Edits to a minibinder against a Phenylobacterium DUF6265 family protein

The target was a DUF6265 family protein from Phenylobacterium: MRFLLAGAAALSLAASTGWAAEPTDPLAWYDGTWCTPVGPRQICERWGPPMAGLKVGTSQAVKDGKTVEIELVTIDISGPRAQVQVSINGRPPIPFAETARTATSMTFENPNHDYPQRIRYWREGELLKAEISMLDGSRANGWSYTRVQ

The starting minibinder was: EKELLYYEGDFLSFAAAWLVKSLKGMSPYEQRFLLIQIEDIFDEVYFEMTAKGVKDKDKIIEEQVKRVKEHPDINVDEEDLRKVAKYYLERK

In silico complex, binder last:
Amino acid sequence: MRFLLAGAAALSLAASTGWAAEPTDPLAWYDGTWCTPVGPRQICERWGPPMAGLKVGTSQAVKDGKTVEIELVTIDISGPRAQVQVSINGRPPIPFAETARTATSMTFENPNHDYPQRIRYWREGELLKAEISMLDGSRANGWSYTRVQ
Amino acid sequence: EKELLYYEGDFLSFAAAWLVKSLKGMSPYEQRFLLIQIEDIFDEVYFEMTAKGVKDKDKIIEEQVKRVKEHPDINVDEEDLRKVAKYYLERK
């Protein structure tokens, strides 16, 4: 009588194979509290890591010591292309779909919106840069954020 | 003659009322963004000129109007824009 050595292999399933790595957040470079320069108008965005593939963030604009606009933004990263919903002052959200991404940039577009049709965010050193435009890049408007403690 | 609707503390509401002809055919979101761009230009001019000691409101108004008219993507009626710039300064 021989053979019964197969059972020992089952005891070596420890650790490294039983745990799948958390999916990398492709937008982790966007996390933080980001503000435009101090001035009569200042905009701050607040972003954190996703829960269940959904990032939830806010934007708040202050003019002369008063809040004049808020945005609730969701970024669904659960699929192959991120899907963005932008709600301004509690109005029904406007959708934008990801059309391009790098390790430190993202582009979202809605060709059916009148303006903007394209939204871009990217990092330049310590800065977070934003630009809105038409699909072809015309009527571009941009601003910069710095990370706030 | 157009009667101004009085709005406490909100430049955008006043500017929308006075620039209504220039805003015709734009969506509400595009109108709001355009008005924000105008206010930001007015702020930049105001703080730049007052930091240099300029107090003459007419000089500030003309520079505000000039800088908005130089913007490649802003097309608004110049006389209506002057009225909006005057309103801006009255609240400073």

All structures and effects on binding described here came from computation, and none was measured.

The E30W mutant was scored against the starting design, the first template, and the predicted verdict was detrimental. Glu30, in binder helix 2, had rested against target Tyr115 and formed a salt bridge with Arg139. With tryptophan the binder could not be placed reliably, perhaps because nothing now paired with that arginine. The edit was dropped.

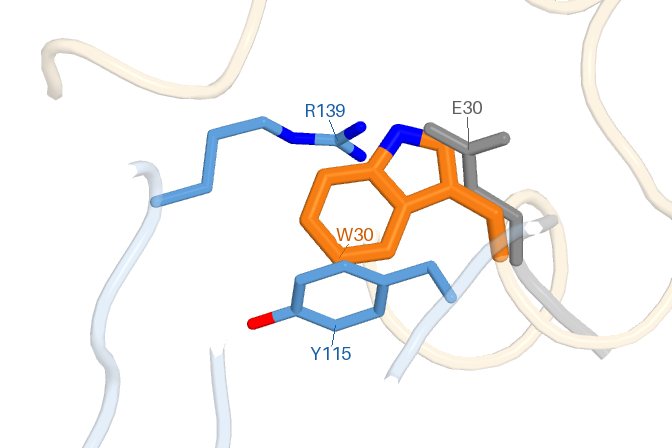
E30W overlaid on the earlier pose, with the old side chain gray, the new one orange, and target Tyr115 and Arg139 blue. Only one of the repeated predictions is pictured each time, with dashes for its possible hydrogen bonds; only those that persist from model to model count as bonds in the text.

For the F33V mutant, modelled binding was stronger than the template's. Phe33, in binder helix 2, had touched target Tyr115, Ile132 and Asn141, whereas valine reached only Asn141. Binder Gln37 gained packing against that asparagine, binder Tyr29 left target His113, and binder Lys92 no longer lay near the like charge of target Lys63. The smaller side chain may have let the helix seat more comfortably. This mutant became the template.

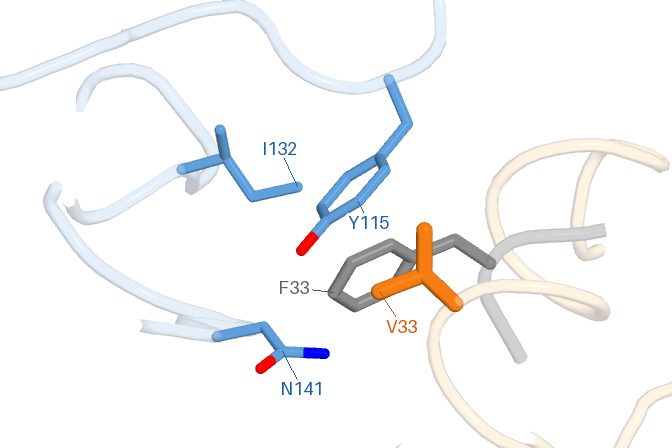
F33V with target Tyr115, Ile132 and Asn141.

S27A rendered the binder far more potent in the prediction. Serine and alanine at this loop position both lay against target Asp114. Nearby, binder Tyr29 gave up packing against target Tyr115 and Pro116 and gained a hydrogen bond to Glu69, so the benefit may have been indirect. The edit was carried forward.

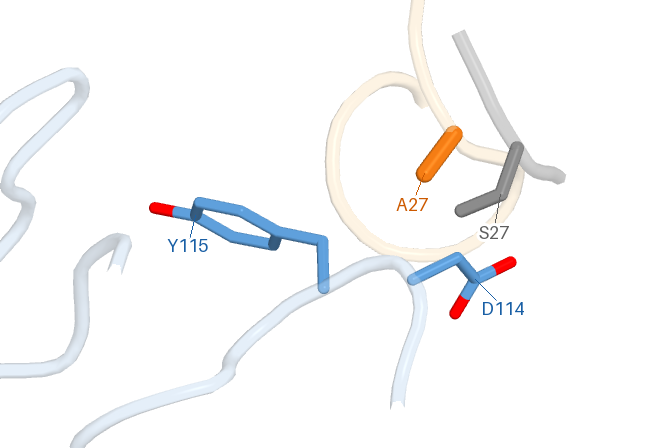
S27A with target Asp114 and Tyr115.

The computed effect of E30I on binding was strongly negative. Binder Glu30 had still met target Tyr115 and Arg139, and the mutant had no dependable binding mode. Two differently shaped hydrophobic residues had now fared poorly here, suggesting that the negative charge mattered. The template stood.

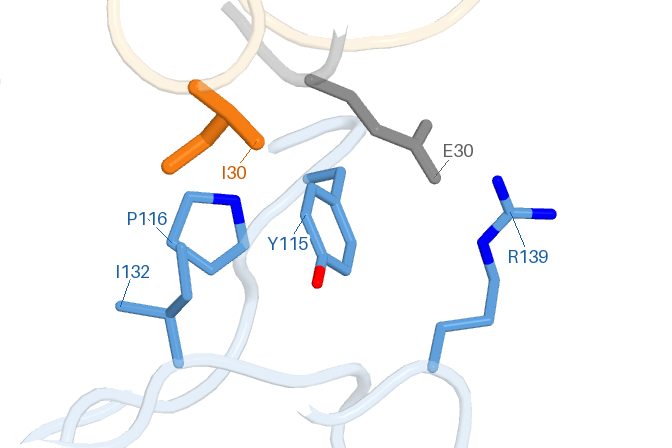
E30I with target Tyr115, Pro116, Ile132 and Arg139.

For E1K with D40N, the predicted verdict was highly detrimental. The binder's N-terminal Glu1 had made no lasting contact, while Asp40 in helix 2 had formed a salt bridge with target Arg41. The mutant's placement was uncertain. Neutralizing Asp40 seemed the likelier cause, although the edits were not separated, and neither was kept.

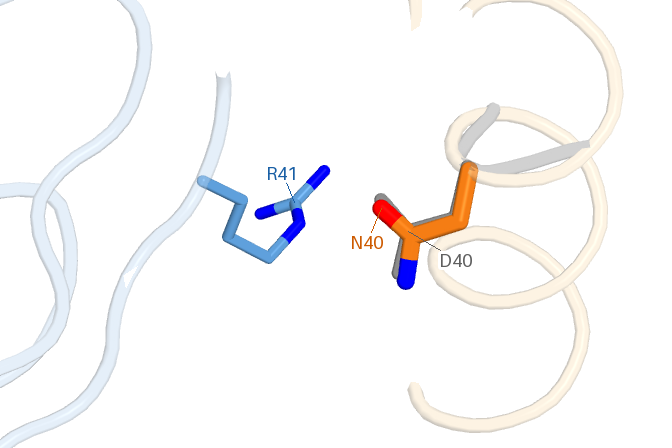
D40N overlaid on the earlier pose, with target Arg41.

The Y29W mutant was expected to bind far more weakly than the template. Tyr29, in binder helix 2, had hydrogen-bonded to target Glu69 and leaned on Ile88. Tryptophan is bulkier and lacks the hydroxyl, either of which might explain why no trustworthy complex emerged. Tyrosine stayed.

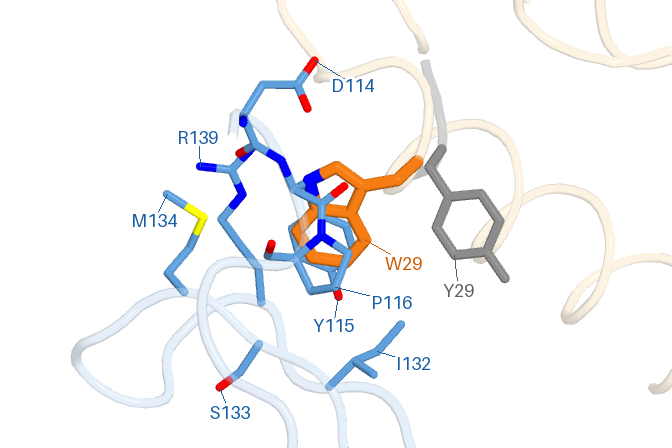
Y29W overlaid on the earlier pose, with target residues including Tyr115, Pro116 and Ile132.

Y6L left the binder's predicted potency about the same. Tyr6, in a binder loop, had no consistent target contact in this comparison, while leucine packed against target Thr67. That contact brought no evident benefit, and the edit was not adopted.

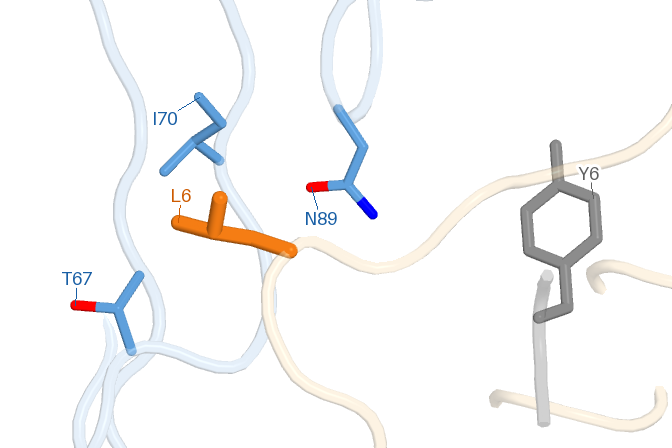
Y6L, with the old binder overlaid on the new pose, beside target Thr67, Ile70 and Asn89.

The modelled effect of E1L with E39P was strongly negative. Binder Glu1 had no stable partner, but Glu39 in helix 2 had formed salt bridges with target Arg41 and Lys63 and packed against the lysine. The mutant could not be positioned with confidence. Losing that acid was a plausible cause, and proline may also have distorted the helix. Both edits were discarded.

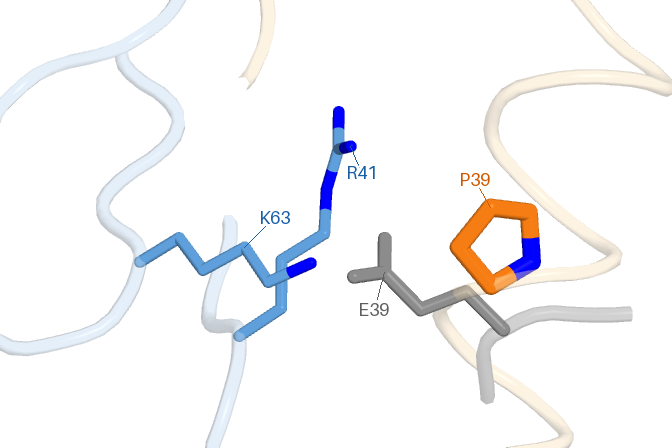
E39P with target Arg41 and Lys63.

K2A and E39A were scored together, and the predicted verdict was highly detrimental. Binder Lys2, in the N-terminal loop, had not engaged the target steadily, whereas removing Glu39 again took away the partner of target Arg41 and Lys63. No reliable complex resulted. Alanine suits helices, so lost charge best fitted both Glu39 mutants, though each carried a second edit. The template was unchanged.

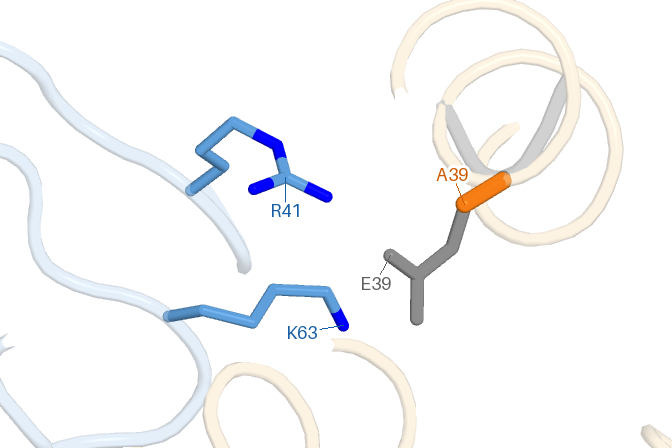
E39A overlaid on the earlier pose, with target Arg41 and Lys63.

With E1G and Q37K, computed binding was stronger than the template's. Binder position 1 had no regular contact before or after, and Lys37 in helix 2 hydrogen-bonded to target Asn141 just as glutamine had. The contacts did not explain the gain, and neither edit could be credited alone. Both entered the template.

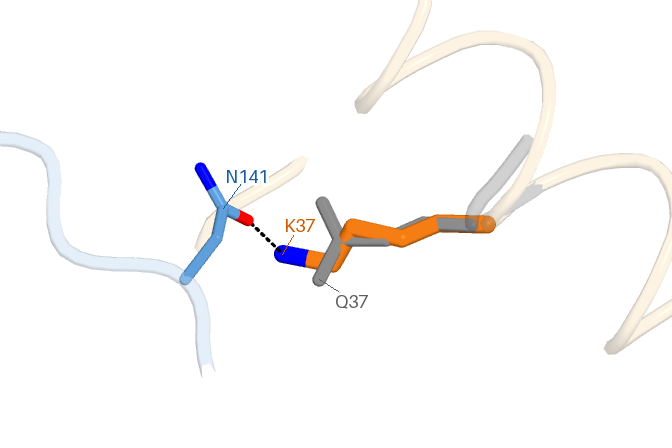
Q37K with target Asn141.

R32K with D73N made the binder neither more nor less potent in the prediction. Arg32, in binder helix 2, had formed a salt bridge with target Glu69 and a hydrogen bond to the backbone of Val68. Lysine kept only the salt bridge, and the binder's previously unengaged loop position 73 now grazed target Ala140. Neither edit was retained.

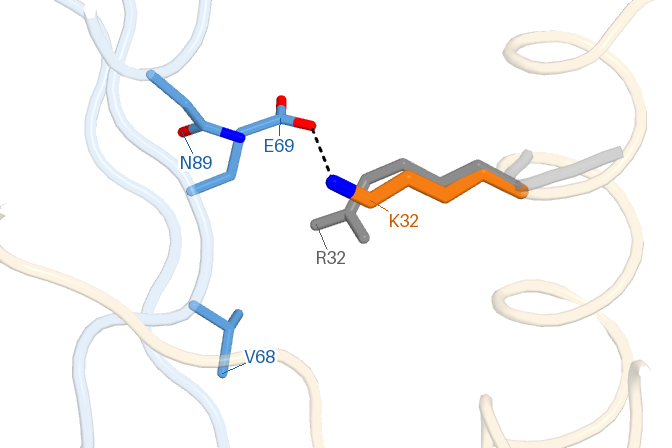
R32K with target Val68, Glu69 and Asn89.

The expected effect of R32K with L89V was neutral. Binder Lys32 again paired with target Glu69 without bonding to Val68, suggesting that the backbone bond was dispensable. Position 89, in binder helix 4, had no persistent target contact with either side chain. The template remained as it was.

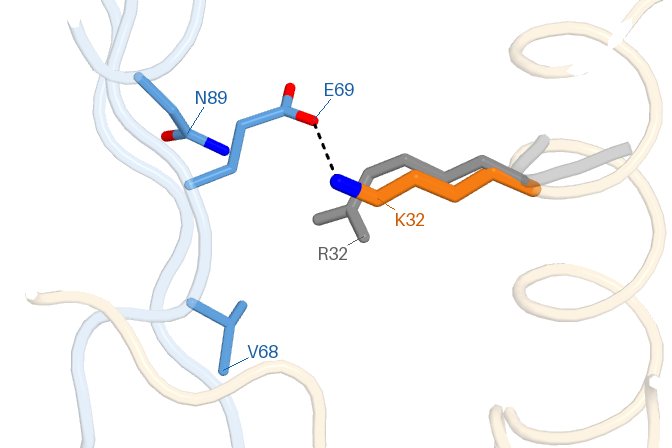
R32K beside target Val68, Glu69 and Asn89.

For Q64L, the computed verdict was inconsequential. Neither residue at this site in binder helix 3 engaged the target steadily. Binder Phe47 lost its packing against target Pro40 at no apparent cost, and the edit was set aside.

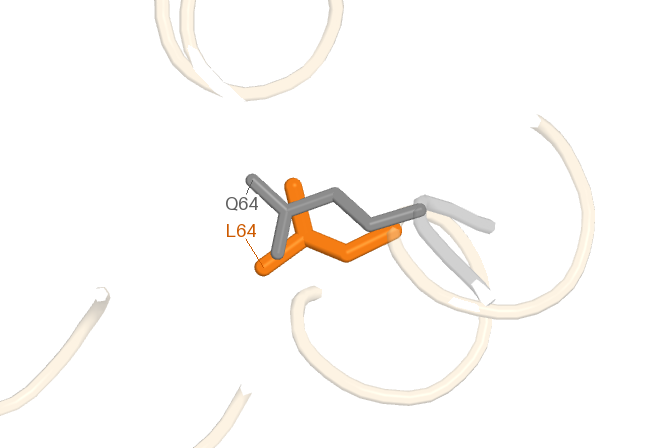
Q64L, with no target residue near enough to be drawn.

The D40F mutant's predicted binding was weaker than the template's. Binder Asp40 had paired with target Arg41, while phenylalanine found no steady partner. Arg41 also lost its salt bridge to binder Glu39 and lay near the like-charged binder Arg32, and binder Tyr29 lost its hydrogen bond to target Glu69. Together with the mutant containing D40N, this suggested that Arg41 needed an acid here. Aspartate was kept.

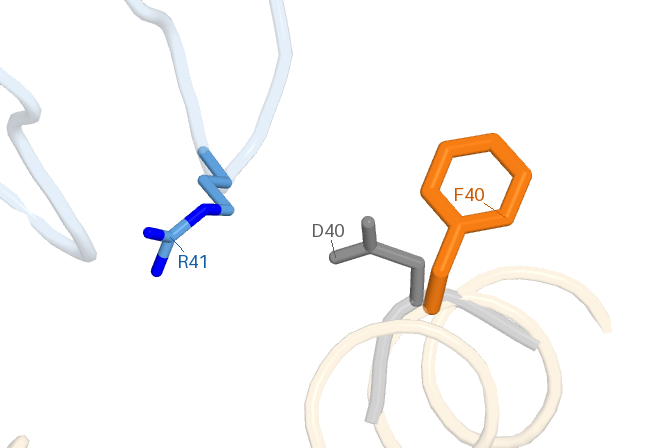
D40F with target Arg41.

Y29D with K37Q rendered the binder less potent, as modelled. Binder Tyr29 had bonded to target Glu69 and packed against Ile88 and Ile132, whereas aspartate formed a salt bridge with target Arg91. Binder position 37, back to glutamine, still bonded to target Asn141. The new ion pair probably could not replace tyrosine's contacts, though the reversion may also have contributed. The pair was dropped.

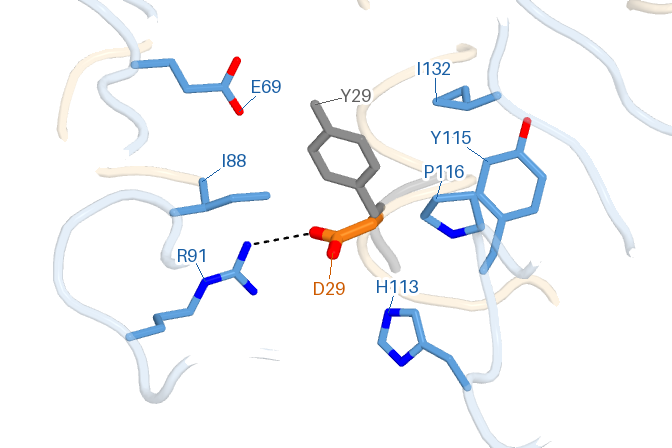
Y29D with target residues including Glu69, Ile88, Arg91 and Ile132.

The predicted effect of R32K with I61V was neutral. Binder Lys32 held target Glu69 but lost the bond to Val68, and position 61 in binder helix 3 made no lasting target contact either way. Binder Tyr29 also lost its hydrogen bond to Glu69, which implied that this bond was not essential. The edits were not carried forward.

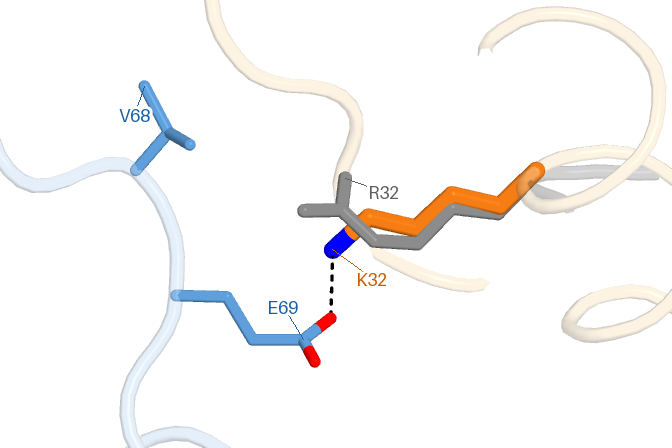
R32K with target Val68 and Glu69.

When D43Y was scored, the computed verdict was detrimental. Asp43, in binder helix 2, had rested on target Pro40 and formed a salt bridge with Lys63, and tyrosine kept only the proline contact. Binder Tyr29, Arg32 and Phe47 also lost their respective interactions with target Glu69, Val68 and Pro40. Trading the charge for a large ring may have shifted the helix. The template stood.

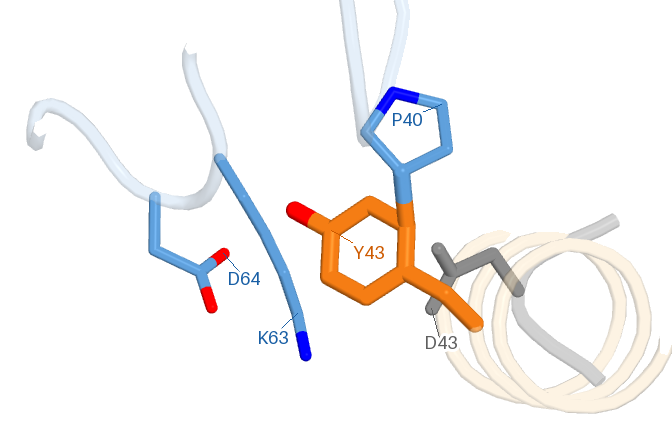
D43Y with target Pro40, Lys63 and Asp64.

The best design overall carried E1G, S27A, F33V and Q37K, and was predicted to bind far better than the start, with a confidently modelled interface: GKELLYYEGDFLSFAAAWLVKSLKGMAPYEQRVLLIKIEDIFDEVYFEMTAKGVKDKDKIIEEQVKRVKEHPDINVDEEDLRKVAKYYLERK

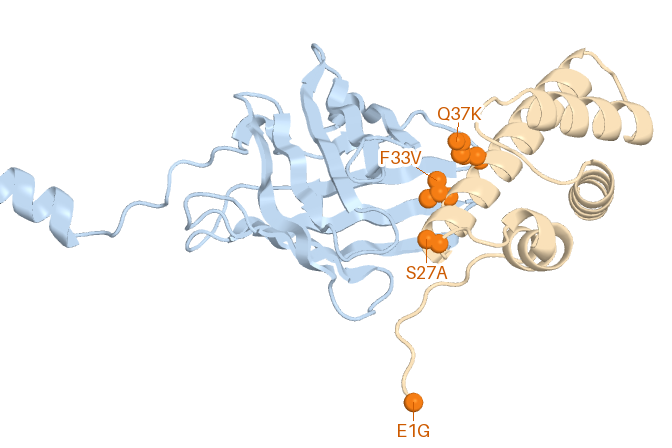
The final complex, with the target pale blue, the binder pale orange, and side chains that differ from the start as orange spheres.

The predictions favored a binder helix that presented acids to the target's basic residues: Glu30 to Arg139, Glu39 to Arg41 and Lys63, Asp40 to Arg41, and Asp43 to Lys63. They also favored tyrosine at binder position 29, against target Ile88, Ile132 and Glu69, and the compact nonpolar alanine and valine at 27 and 33. Arginine or lysine served at 32, opposite target Glu69. Binder Lys37 offered a hydrogen bond to target Asn141, although its advantage was seen only alongside E1G. In the final model, binder Tyr6 added packing against target Thr67, Val68 and Ile70, as did binder Ile36 against Arg41 and binder Phe47 against Pro40, but none of these contacts was shown to be necessary.

Above all, the predictions argued against replacing any of the four interface acids with an uncharged residue. They also argued against tryptophan at binder position 29, probably aspartate there too, and the bulk of phenylalanine at 33.